User: This site on thioredoxin mixes charged side chains, many of them glutamates, with small nonpolar ones, spread over helix, loop and strand. How can a nanobody make up for the water it strips from such a surface?

Target sequence: MRIEILGTGCPKCKKLEENAVKAVEELEHVEVVKVEDMDKILSYGVMMTPALAIDGKVVSSGKVADVEEIEKLIERAKKWGRGRN

Starting nanobody: QVQLQESGGGLVQAGGSLRLSCAASGNTDNIIRLGWYRQAPGKERELVASITSRGRTKYADSVKGRFTISRDNAKNTVYLQMNSLKPEDTAVYYCAAAELIRISENTYEILGFDYWGQGTQVTVSS

Computed backbone of the complex, before any changes:
């Protein structure tokens, strides 16, 4: 699983990164990636940072998702056929 | 870079209690999960309990209600309180730790449990 934090290092982006790291503490085989390059962020179709992507799909934008919300987004991502095997 | 040392194992009668301790030392700044595994002779190693740095716990079904994992965040020490012990709890108990690994400036990974103790024997007599 690949979790991407889309943002340029602002205080809200750092908070989202902290929350994402906490949300993945129970997981195995996970990457958490900071994406700070604006051209890359825009290529995701994101107009408002911070944003969160899971396995290449934007699941949150323009807000700082808390730890519990990110945990739920991760569980939803596991169920959407990409992890159904 | 991380050393784990278990203690508190021993021989106990069924229905009794033991408390296991595991001290983590060395470069512990990035430890995000601690846990207890056990392995009985001829069986695969199984998760008993785990606890995250923010206190989220998991338990094997076979120990729920009898075992309690806890940690002292200041000491990087994890405890396993084992109550109502049964002969089937007889095993070597291993402490394990998972690390948040920085693989580049912008990337972290969590692989699983990276560090293991040498184990402590728990024997429950009938």
């Amino acid at each position: 699983m690949r979790i991407e934090i889309l943002g340029t290092g602002c205080p809200k982006c750092k908070k989202l990164e902290e929350n994402a790291v906490k949300a993945v503490e129970e997981l195995e085989h996970v990457e958490v990636v900071k994406v700070e390059d604006m051209d890359k962020i825009l290529s995701y179709g994101v107009m408002m940072t911070p944003a969160l992507a899971i396995d290449g799909k934007v699941v949150s934008s323009g807000k700082v998702a808390d730890v519990e919300e990110i945990e739920k987004l991760i569980e939803r991502a596991k169920k959407w056929g990409r992890g159904r095997n | 870079q991380v050393q784990l040392q278990e203690s508190g194992g021993g021989l106990v009668q069924a229905g009794g209690s033991l408390r296991l301790s595991c001290a983590a030392s060395g470069n512990t700044d990035n430890i995000i999960r601690l846990g207890w595994y056990r392995q009985a002779p001829g069986k695969e190693r199984e998760l008993v309990a785990s606890i995250t740095s923010r206190g989220r716990t998991k338990y094997a079904d076979s120990v729920k209600g009898r075992f309690t994992i806890s940690r002292d965040n200041a000491k990087n020490t994890v405890y396993l309180q084992m109550n109502s012990l049964k002969p089937e709890d007889t095993a070597v108990y291993y402490c394990a730790a998972a690390e948040l690994i920085r693989i580049s400036e912008n990337t972290y990974e969590i692989l699983g449990f990276d560090y293991w103790g040498q184990g402590t024997q728990v024997t429950v007599s009938s």

Expert: In principle, by pairing charges, satisfying backbone hydrogen bonds and covering nonpolar patches. Every structure and outcome here is computed, and none has been tested experimentally. Numbering is sequential along each chain, with no antibody scheme. The starting nanobody is the current lead until a mutant outranks it.

User: The binder's Lys58, in CDR2, has no lasting contact with the target. Evaluate Lys58→Arg: is it predicted to be better, worse or equivalent?

Expert: Equivalent, so the lead stays. Arg58 forms a salt bridge with the target's Glu26, as does the binder's Arg56, but these pairings apparently add little.

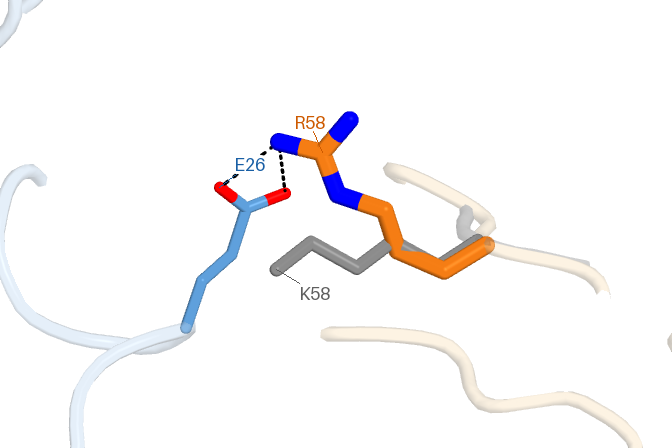
Lys58→Arg beside the target's Glu26, with the old side chain gray, the new one orange and target residues blue. Throughout, dashed lines are the polar contacts of just the one model drawn; some don't hold up in repeat predictions, and the text doesn't count them.

User: The binder's Ile110, in CDR3, rests on the target's Val24 and pairs backbones with its His29 and Val30. Should Ile110→Leu be considered a downgrade?

Expert: Yes, a predicted downgrade. Leucine keeps the backbone bonds but shifts from the target's Val24 to Glu25. Isoleucine branches closer to the backbone, which may better suit this strand-like pairing.

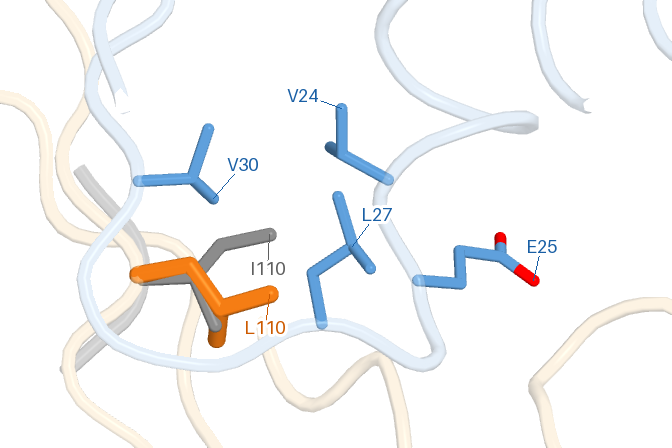
Ile110→Leu with the target's Val24, Glu25 and Val30.

User: The binder's Thr52, in CDR2, lies against the target's Glu25 and Glu26. Does Thr52→Ile weaken the interaction?

Expert: No, it is predicted to tighten, and this mutant becomes the current lead. Ile52 touches the same glutamates, perhaps covering their nonpolar stems better. Elsewhere, the binder's Arg56 pairs with the target's Glu26, and the binder's Ile110 gains contact with the target's Val30.

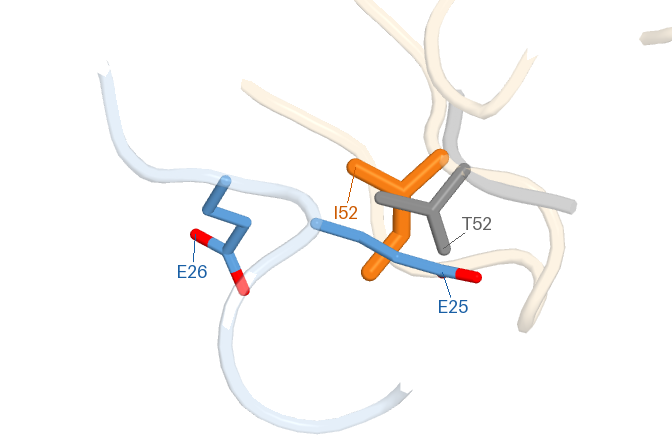
Thr52→Ile against the target's Glu25 and Glu26.

User: The binder's Arg54, in CDR2, bridges to the target's Glu25 and Glu71, touches its Lys22 and Val67, and hydrogen-bonds to that lysine's backbone. With Arg54→His as the only difference, would binding remain the same?

Expert: No, it is expected to decrease. His54 retains only the packing against the target's Lys22. Shorter and mostly uncharged, histidine probably cannot link the two helices as arginine does.

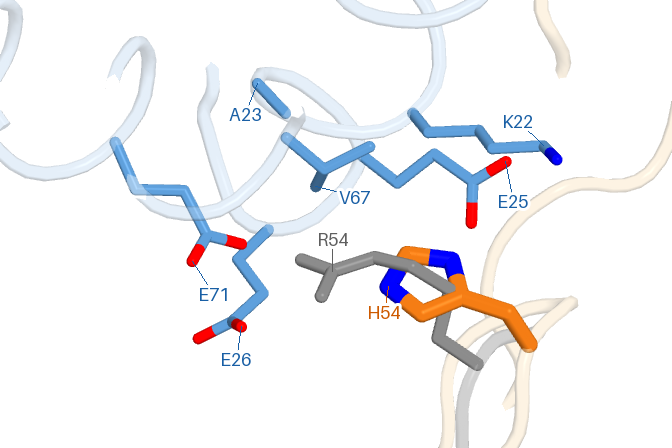
Arg54→His among the target's Lys22, Glu25, Val67 and Glu71.

User: The binder's Lys58 has no stable partner, and its Glu109, in CDR3, sits against the target's like-charged Glu31. Say what Lys58→Arg with Glu109→Arg does to the interaction.

Expert: The pair is predicted to tighten it, and both enter the current lead. Arg58 bridges to the target's Glu26, and Arg109 to its Glu31. Since Lys58→Arg alone was neutral earlier, the gain likely comes from turning repulsion into attraction at 109.

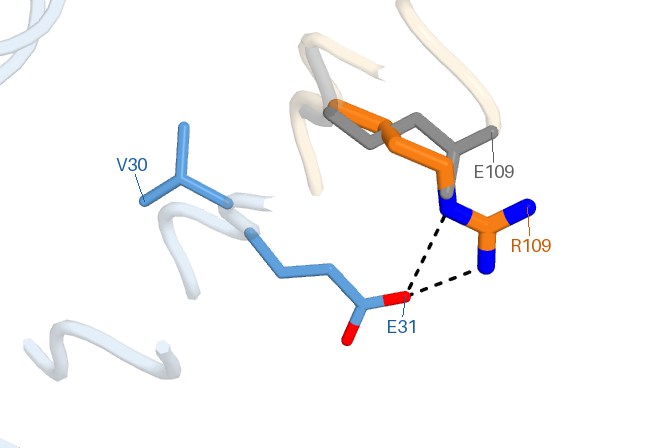
Glu109→Arg beside the target's Val30 and Glu31.

User: The binder's Ser53, in CDR2, hydrogen-bonds to the target's Glu25, and its Leu111, in CDR3, bonds through its backbone to the target's His29. Is Ser53→Lys with Leu111→Asn better, worse or equivalent?

Expert: Better, by prediction, and both are carried forward. Lys53 only grazes the target's Glu25, while Asn111 keeps the backbone bonds. The binder's Arg54 gains contacts with the target's Glu25 and Val67, which may help, but neither replacement can be credited alone.

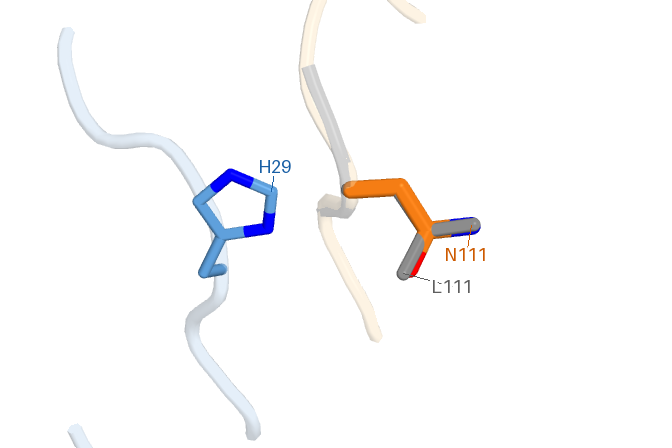
Leu111→Asn next to the target's His29.

User: The binder's Ile32, in CDR1, touches the target's Glu25, and its Asn106, in CDR3, packs and pairs backbones with the target's Lys34. We would like to know whether Ile32→Phe with Asn106→Lys is a downgrade.

Expert: Yes, a large predicted downgrade. Both keep their contacts, and Lys106 even bridges to the target's Glu36. However, the binder's Arg54 loses packing against the target's Glu25 and Val67. Phenylalanine's bulk might disturb it, though the cause is unresolved.

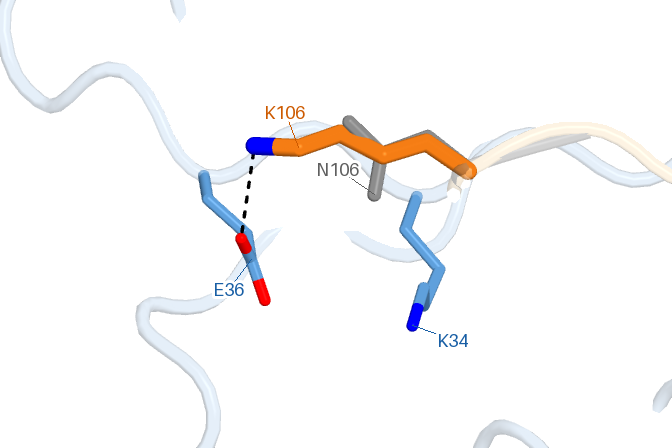
Asn106→Lys with the target's Lys34 and Glu36.

User: The binder's Arg56, in CDR2, bridges to the target's Glu26 and Glu71, and its Leu100, in CDR3, covers the target's Val21. Does Arg56→Ile with Leu100→Gln weaken the interaction?

Expert: Yes, the prediction is much weaker. Ile56 hardly reaches the target's Glu26, Gln100 just brushes its Val21, and the binder's Arg54 loses contacts too. Forfeiting salt bridges, nonpolar packing or both could account for it.

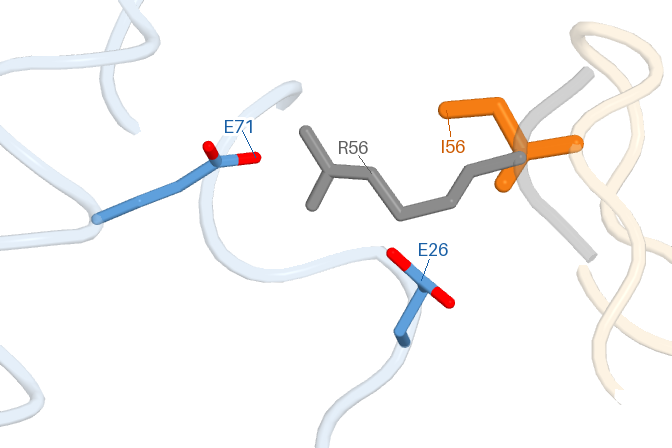
Arg56→Ile near the target's Glu26 and Glu71.

User: The binder's Arg54 links the target's Glu25 and Glu71, and its Asn106 lies along the target's Lys34. With Arg54→Tyr and Asn106→Trp, would binding remain the same?

Expert: No, predicted binding falls sharply. Tyr54 touches the target's Lys22 and Glu25 but makes no salt bridges. Trp106 keeps its contacts, while the binder's Asn111 loses its backbone pairing. Given the histidine result, losing Arg54 probably contributes.

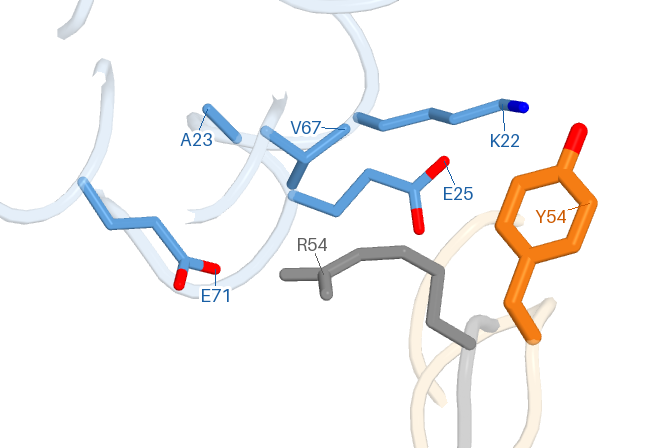
Arg54→Tyr among the target's Lys22, Glu25 and Glu71.

User: The binder's Arg33, in CDR1, hydrogen-bonds to the target's backbone from Glu25 to Leu27 and bridges to its Glu28. The binder's Arg54 again holds the target's Glu25 and Glu71. Say what Arg33→His with Arg54→Asp does.

Expert: It loosens the predicted interaction greatly, leaving no reliable pose from which to read contacts. Removing both arginines and placing an acid among glutamates plausibly spoils the charge match.

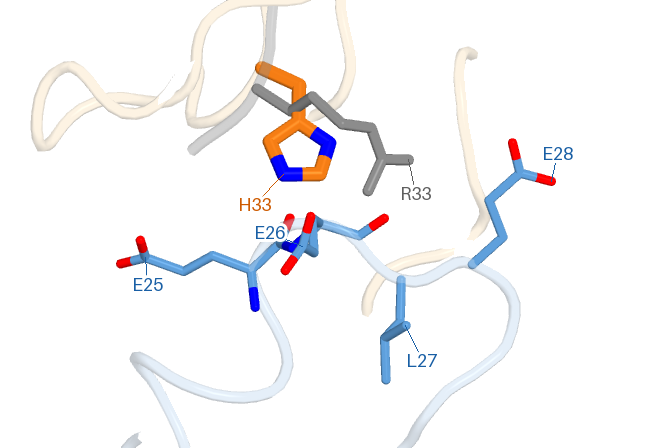
Arg33→His by the target's Glu25, Glu26, Leu27 and Glu28.

User: The binder's Arg33 grips the target's Glu25 to Glu28 stretch, and its Leu100 rests on the target's Val21. Evaluate Arg33→Tyr with Leu100→Ser.

Expert: Far worse in the predictions, with no dependable placement. Tyrosine lacks arginine's charge and array of hydrogen-bond donors, and serine offers little nonpolar surface, so either could be responsible.

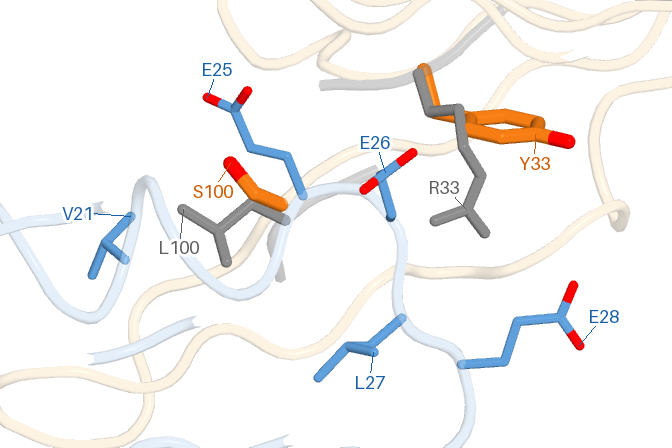
Arg33→Tyr and Leu100→Ser laid onto the earlier design's pose, with the target's Val21 and Glu25 to Glu28.

User: The binder's Arg56 pairs with the target's Glu26 and Glu71, and its Arg109 with the target's Glu31. Is Arg56→Asn with Arg109→Ala a downgrade?

Expert: Yes, a steep one is predicted. Asn56 and Ala109 only skim the target, and the binder's Asn111 loses its backbone pairing. The vanished salt bridges are the likely cause, though their shares are unknown.

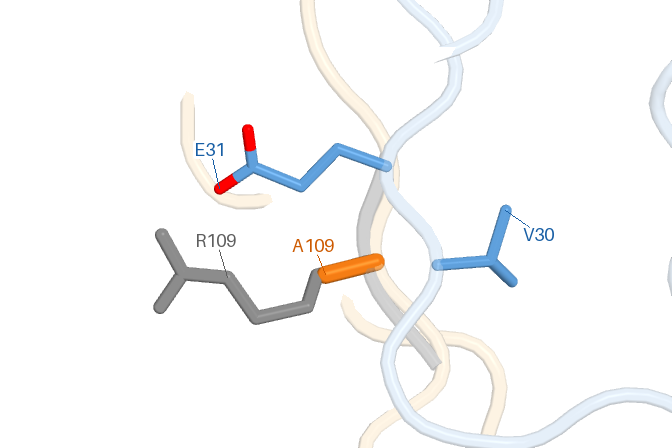
Arg109→Ala beside the target's Val30 and Glu31.

User: The binder's Arg58 bridges to the target's Glu26, its Asn111 bonds to the target's His29, and its Gly112, in CDR3, grazes the target's Glu28. Do Arg58→Lys, Asn111→Asp and Gly112→Ser together weaken the interaction?

Expert: Yes, severely, according to the predictions. Lys58 keeps the bridge, Asp111 keeps the backbone pairing, and Ser112 hydrogen-bonds to the target's Glu28. But the binder's Arg33 loses its bridge to that glutamate, and nonpolar contacts with the target's Val21 and Val30 disappear. Added negative charge or crowding at 112 may be responsible.

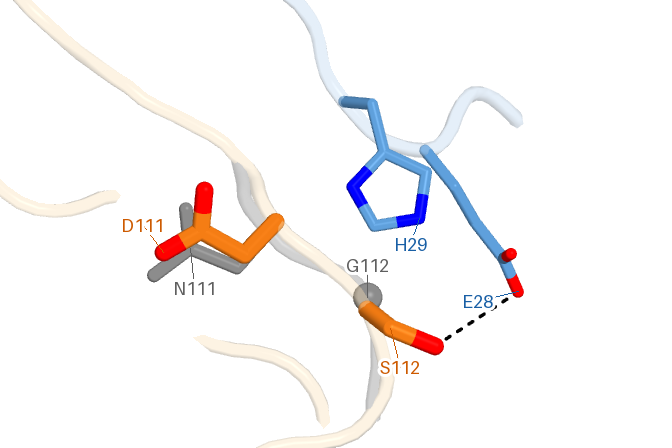
Asn111→Asp and Gly112→Ser with the target's Glu28 and His29.

User: The binder's Glu105, in CDR3, and Gly112 only brush the target's Lys34 and Glu28, respectively. With Glu105→Asp and Gly112→Arg, would binding remain the same?

Expert: No, it is expected to drop greatly, and no trustworthy pose emerges. The slight original contacts do not explain this. Position 112 may need glycine's small size or flexibility, but it is never changed alone.

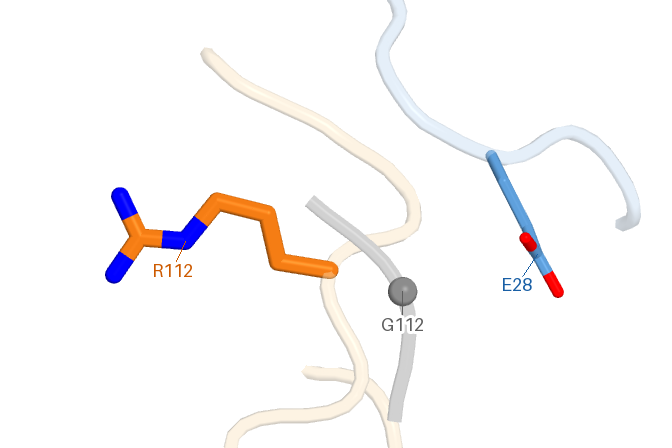
Gly112→Arg near the target's Glu28.

User: The binder's Arg58 pairs with the target's Glu26, and its Asn106 packs and bonds with the target's Lys34. Say what Arg58→Met with Asn106→Thr does.

Expert: Nothing notable: the predicted interaction holds and the lead stays. Met58 has no lasting contact, and Thr106 keeps only the backbone bond. The bridge at 58 and the packing at 106 therefore seem dispensable.

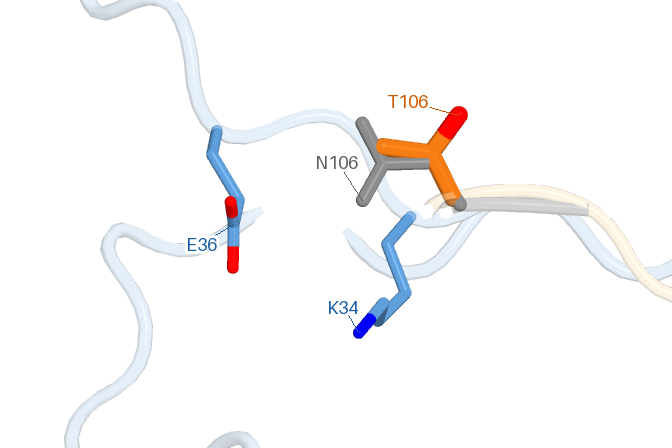
Asn106→Thr with the target's Lys34 and Glu36.

User: The binder's Arg33 holds the target's Glu25 to Glu28, and its Ile110 sits on the target's Val24 and Val30. Is Arg33→Met with Ile110→Tyr better, worse or equivalent?

Expert: Much worse, by prediction, and the pose is too uncertain to interpret. Methionine cannot supply arginine's hydrogen bonds, and tyrosine may be too large for the space by the valines.

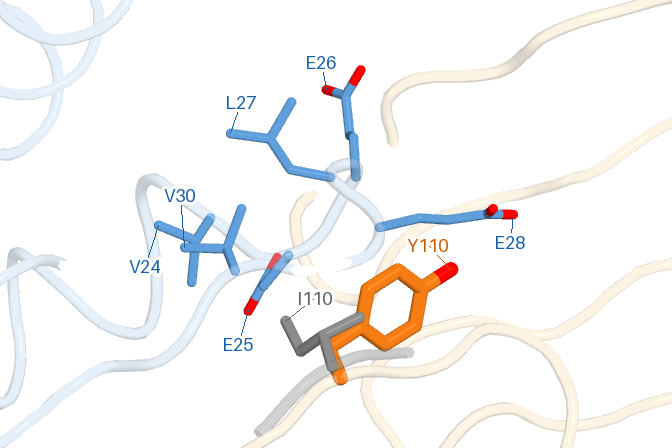
Ile110→Tyr among the target's Val24, Leu27 and Val30.

User: The binder's Leu34, in CDR1, makes no stable target contact, its Ile110 touches the target's Val24 and Val30, and its Phe113, in CDR3, grazes the target's Glu28. Are Leu34→Asn, Ile110→Val and Phe113→Tyr together a downgrade?

Expert: No, a predicted upgrade, and all three join the current lead. Val110 keeps the backbone bonds and the packing against the target's Val30, Asn34 still has no stable contact, and Tyr113 remains marginal. Valine preserves isoleucine's branching, but the contacts do not explain the gain.

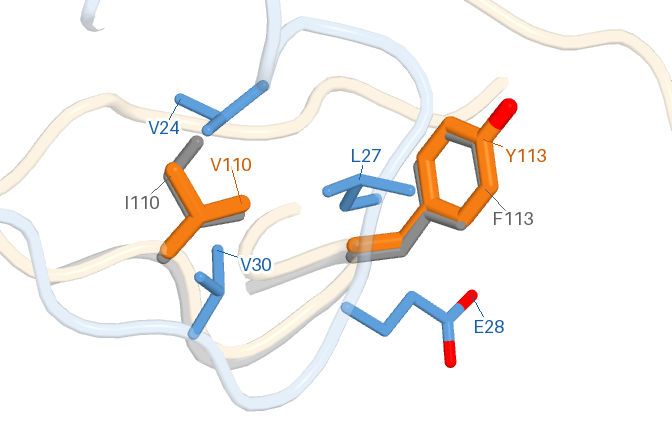
Ile110→Val and Phe113→Tyr with the target's Val24, Glu28 and Val30.

User: The binder's Tyr108, in CDR3, hydrogen-bonds to the target's Glu17, touches its Val21 and Val32, and pairs backbones with the latter. Does Tyr108→Phe weaken the interaction?

Expert: No, the prediction is essentially unaffected, so tyrosine stays. Phe108 keeps the backbone bond and the packing against the target's Val21 but loses the other contacts, suggesting that the hydroxyl matters little.

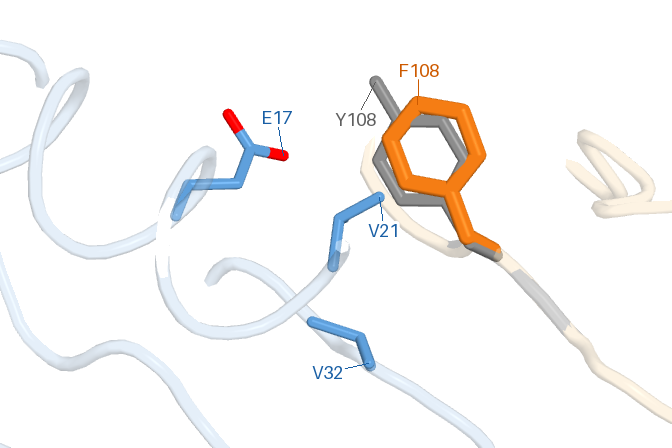
Tyr108→Phe with the target's Glu17, Val21 and Val32.

User: The binder's Asn111 bonds through its backbone to the target's His29. If Asn111→Gly were the only difference, would binding remain the same?

Expert: No, predicted binding decreases. Gly111 loses those bonds and only brushes the target's Leu27 to His29. Leucine and asparagine both support the pairing, so glycine's flexibility probably lets the strand fray.

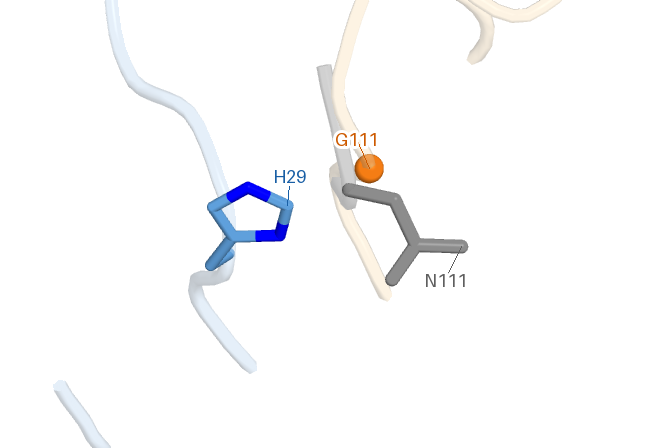
Asn111→Gly next to the target's His29.

User: Which design is best overall?

Expert: The current lead, carrying Leu34→Asn, Thr52→Ile, Ser53→Lys, Lys58→Arg, Glu109→Arg, Ile110→Val, Leu111→Asn and Phe113→Tyr. It is predicted to be far better than the start, with a confidently modelled interface.

Final nanobody: QVQLQESGGGLVQAGGSLRLSCAASGNTDNIIRNGWYRQAPGKERELVASIIKRGRTRYADSVKGRFTISRDNAKNTVYLQMNSLKPEDTAVYYCAAAELIRISENTYRVNGYDYWGQGTQVTVSS

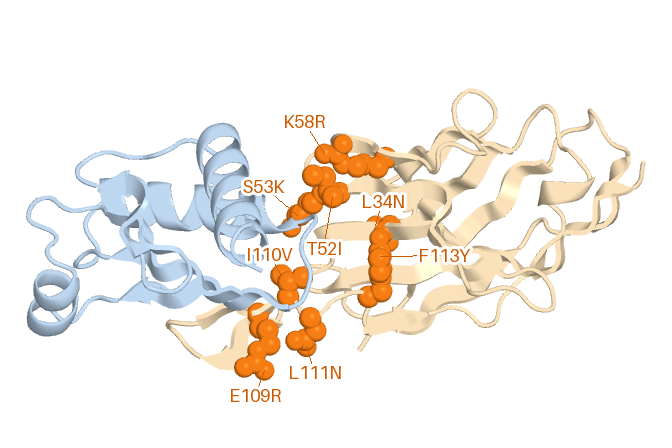
The whole final complex, target pale blue and binder pale orange, with side chains that differ from the start as orange spheres.

User: What does this target want from a binder?

Expert: The predictions favor long, positive side chains facing its glutamates. The binder's Arg54 spans the target's Glu25 and Glu71, and its Arg109 answers the target's Glu31. Binder Arg33, at the target's Glu28 loop, and binder Arg56, between the target's Glu26 and Glu71, also look important, though neither is replaced alone.

They also favor a CDR3 that pairs backbones with the target's strand from His29 to Lys34, through binder positions 106, 108, 110 and 111. The supporting side chains on the binder are isoleucine at 52, leucine at 100, an aromatic ring at 108 and valine or isoleucine at 110. Position 58 is permissive.

They disfavor giving up the central arginines, placing acids opposite glutamates, and using leucine at 110 or glycine at 111. Less certainly, they disfavor polar residues at 100 and added bulk at 110 or 112. An extra salt bridge does not guarantee a predicted gain, so the central arginines and the backbone pairing come first.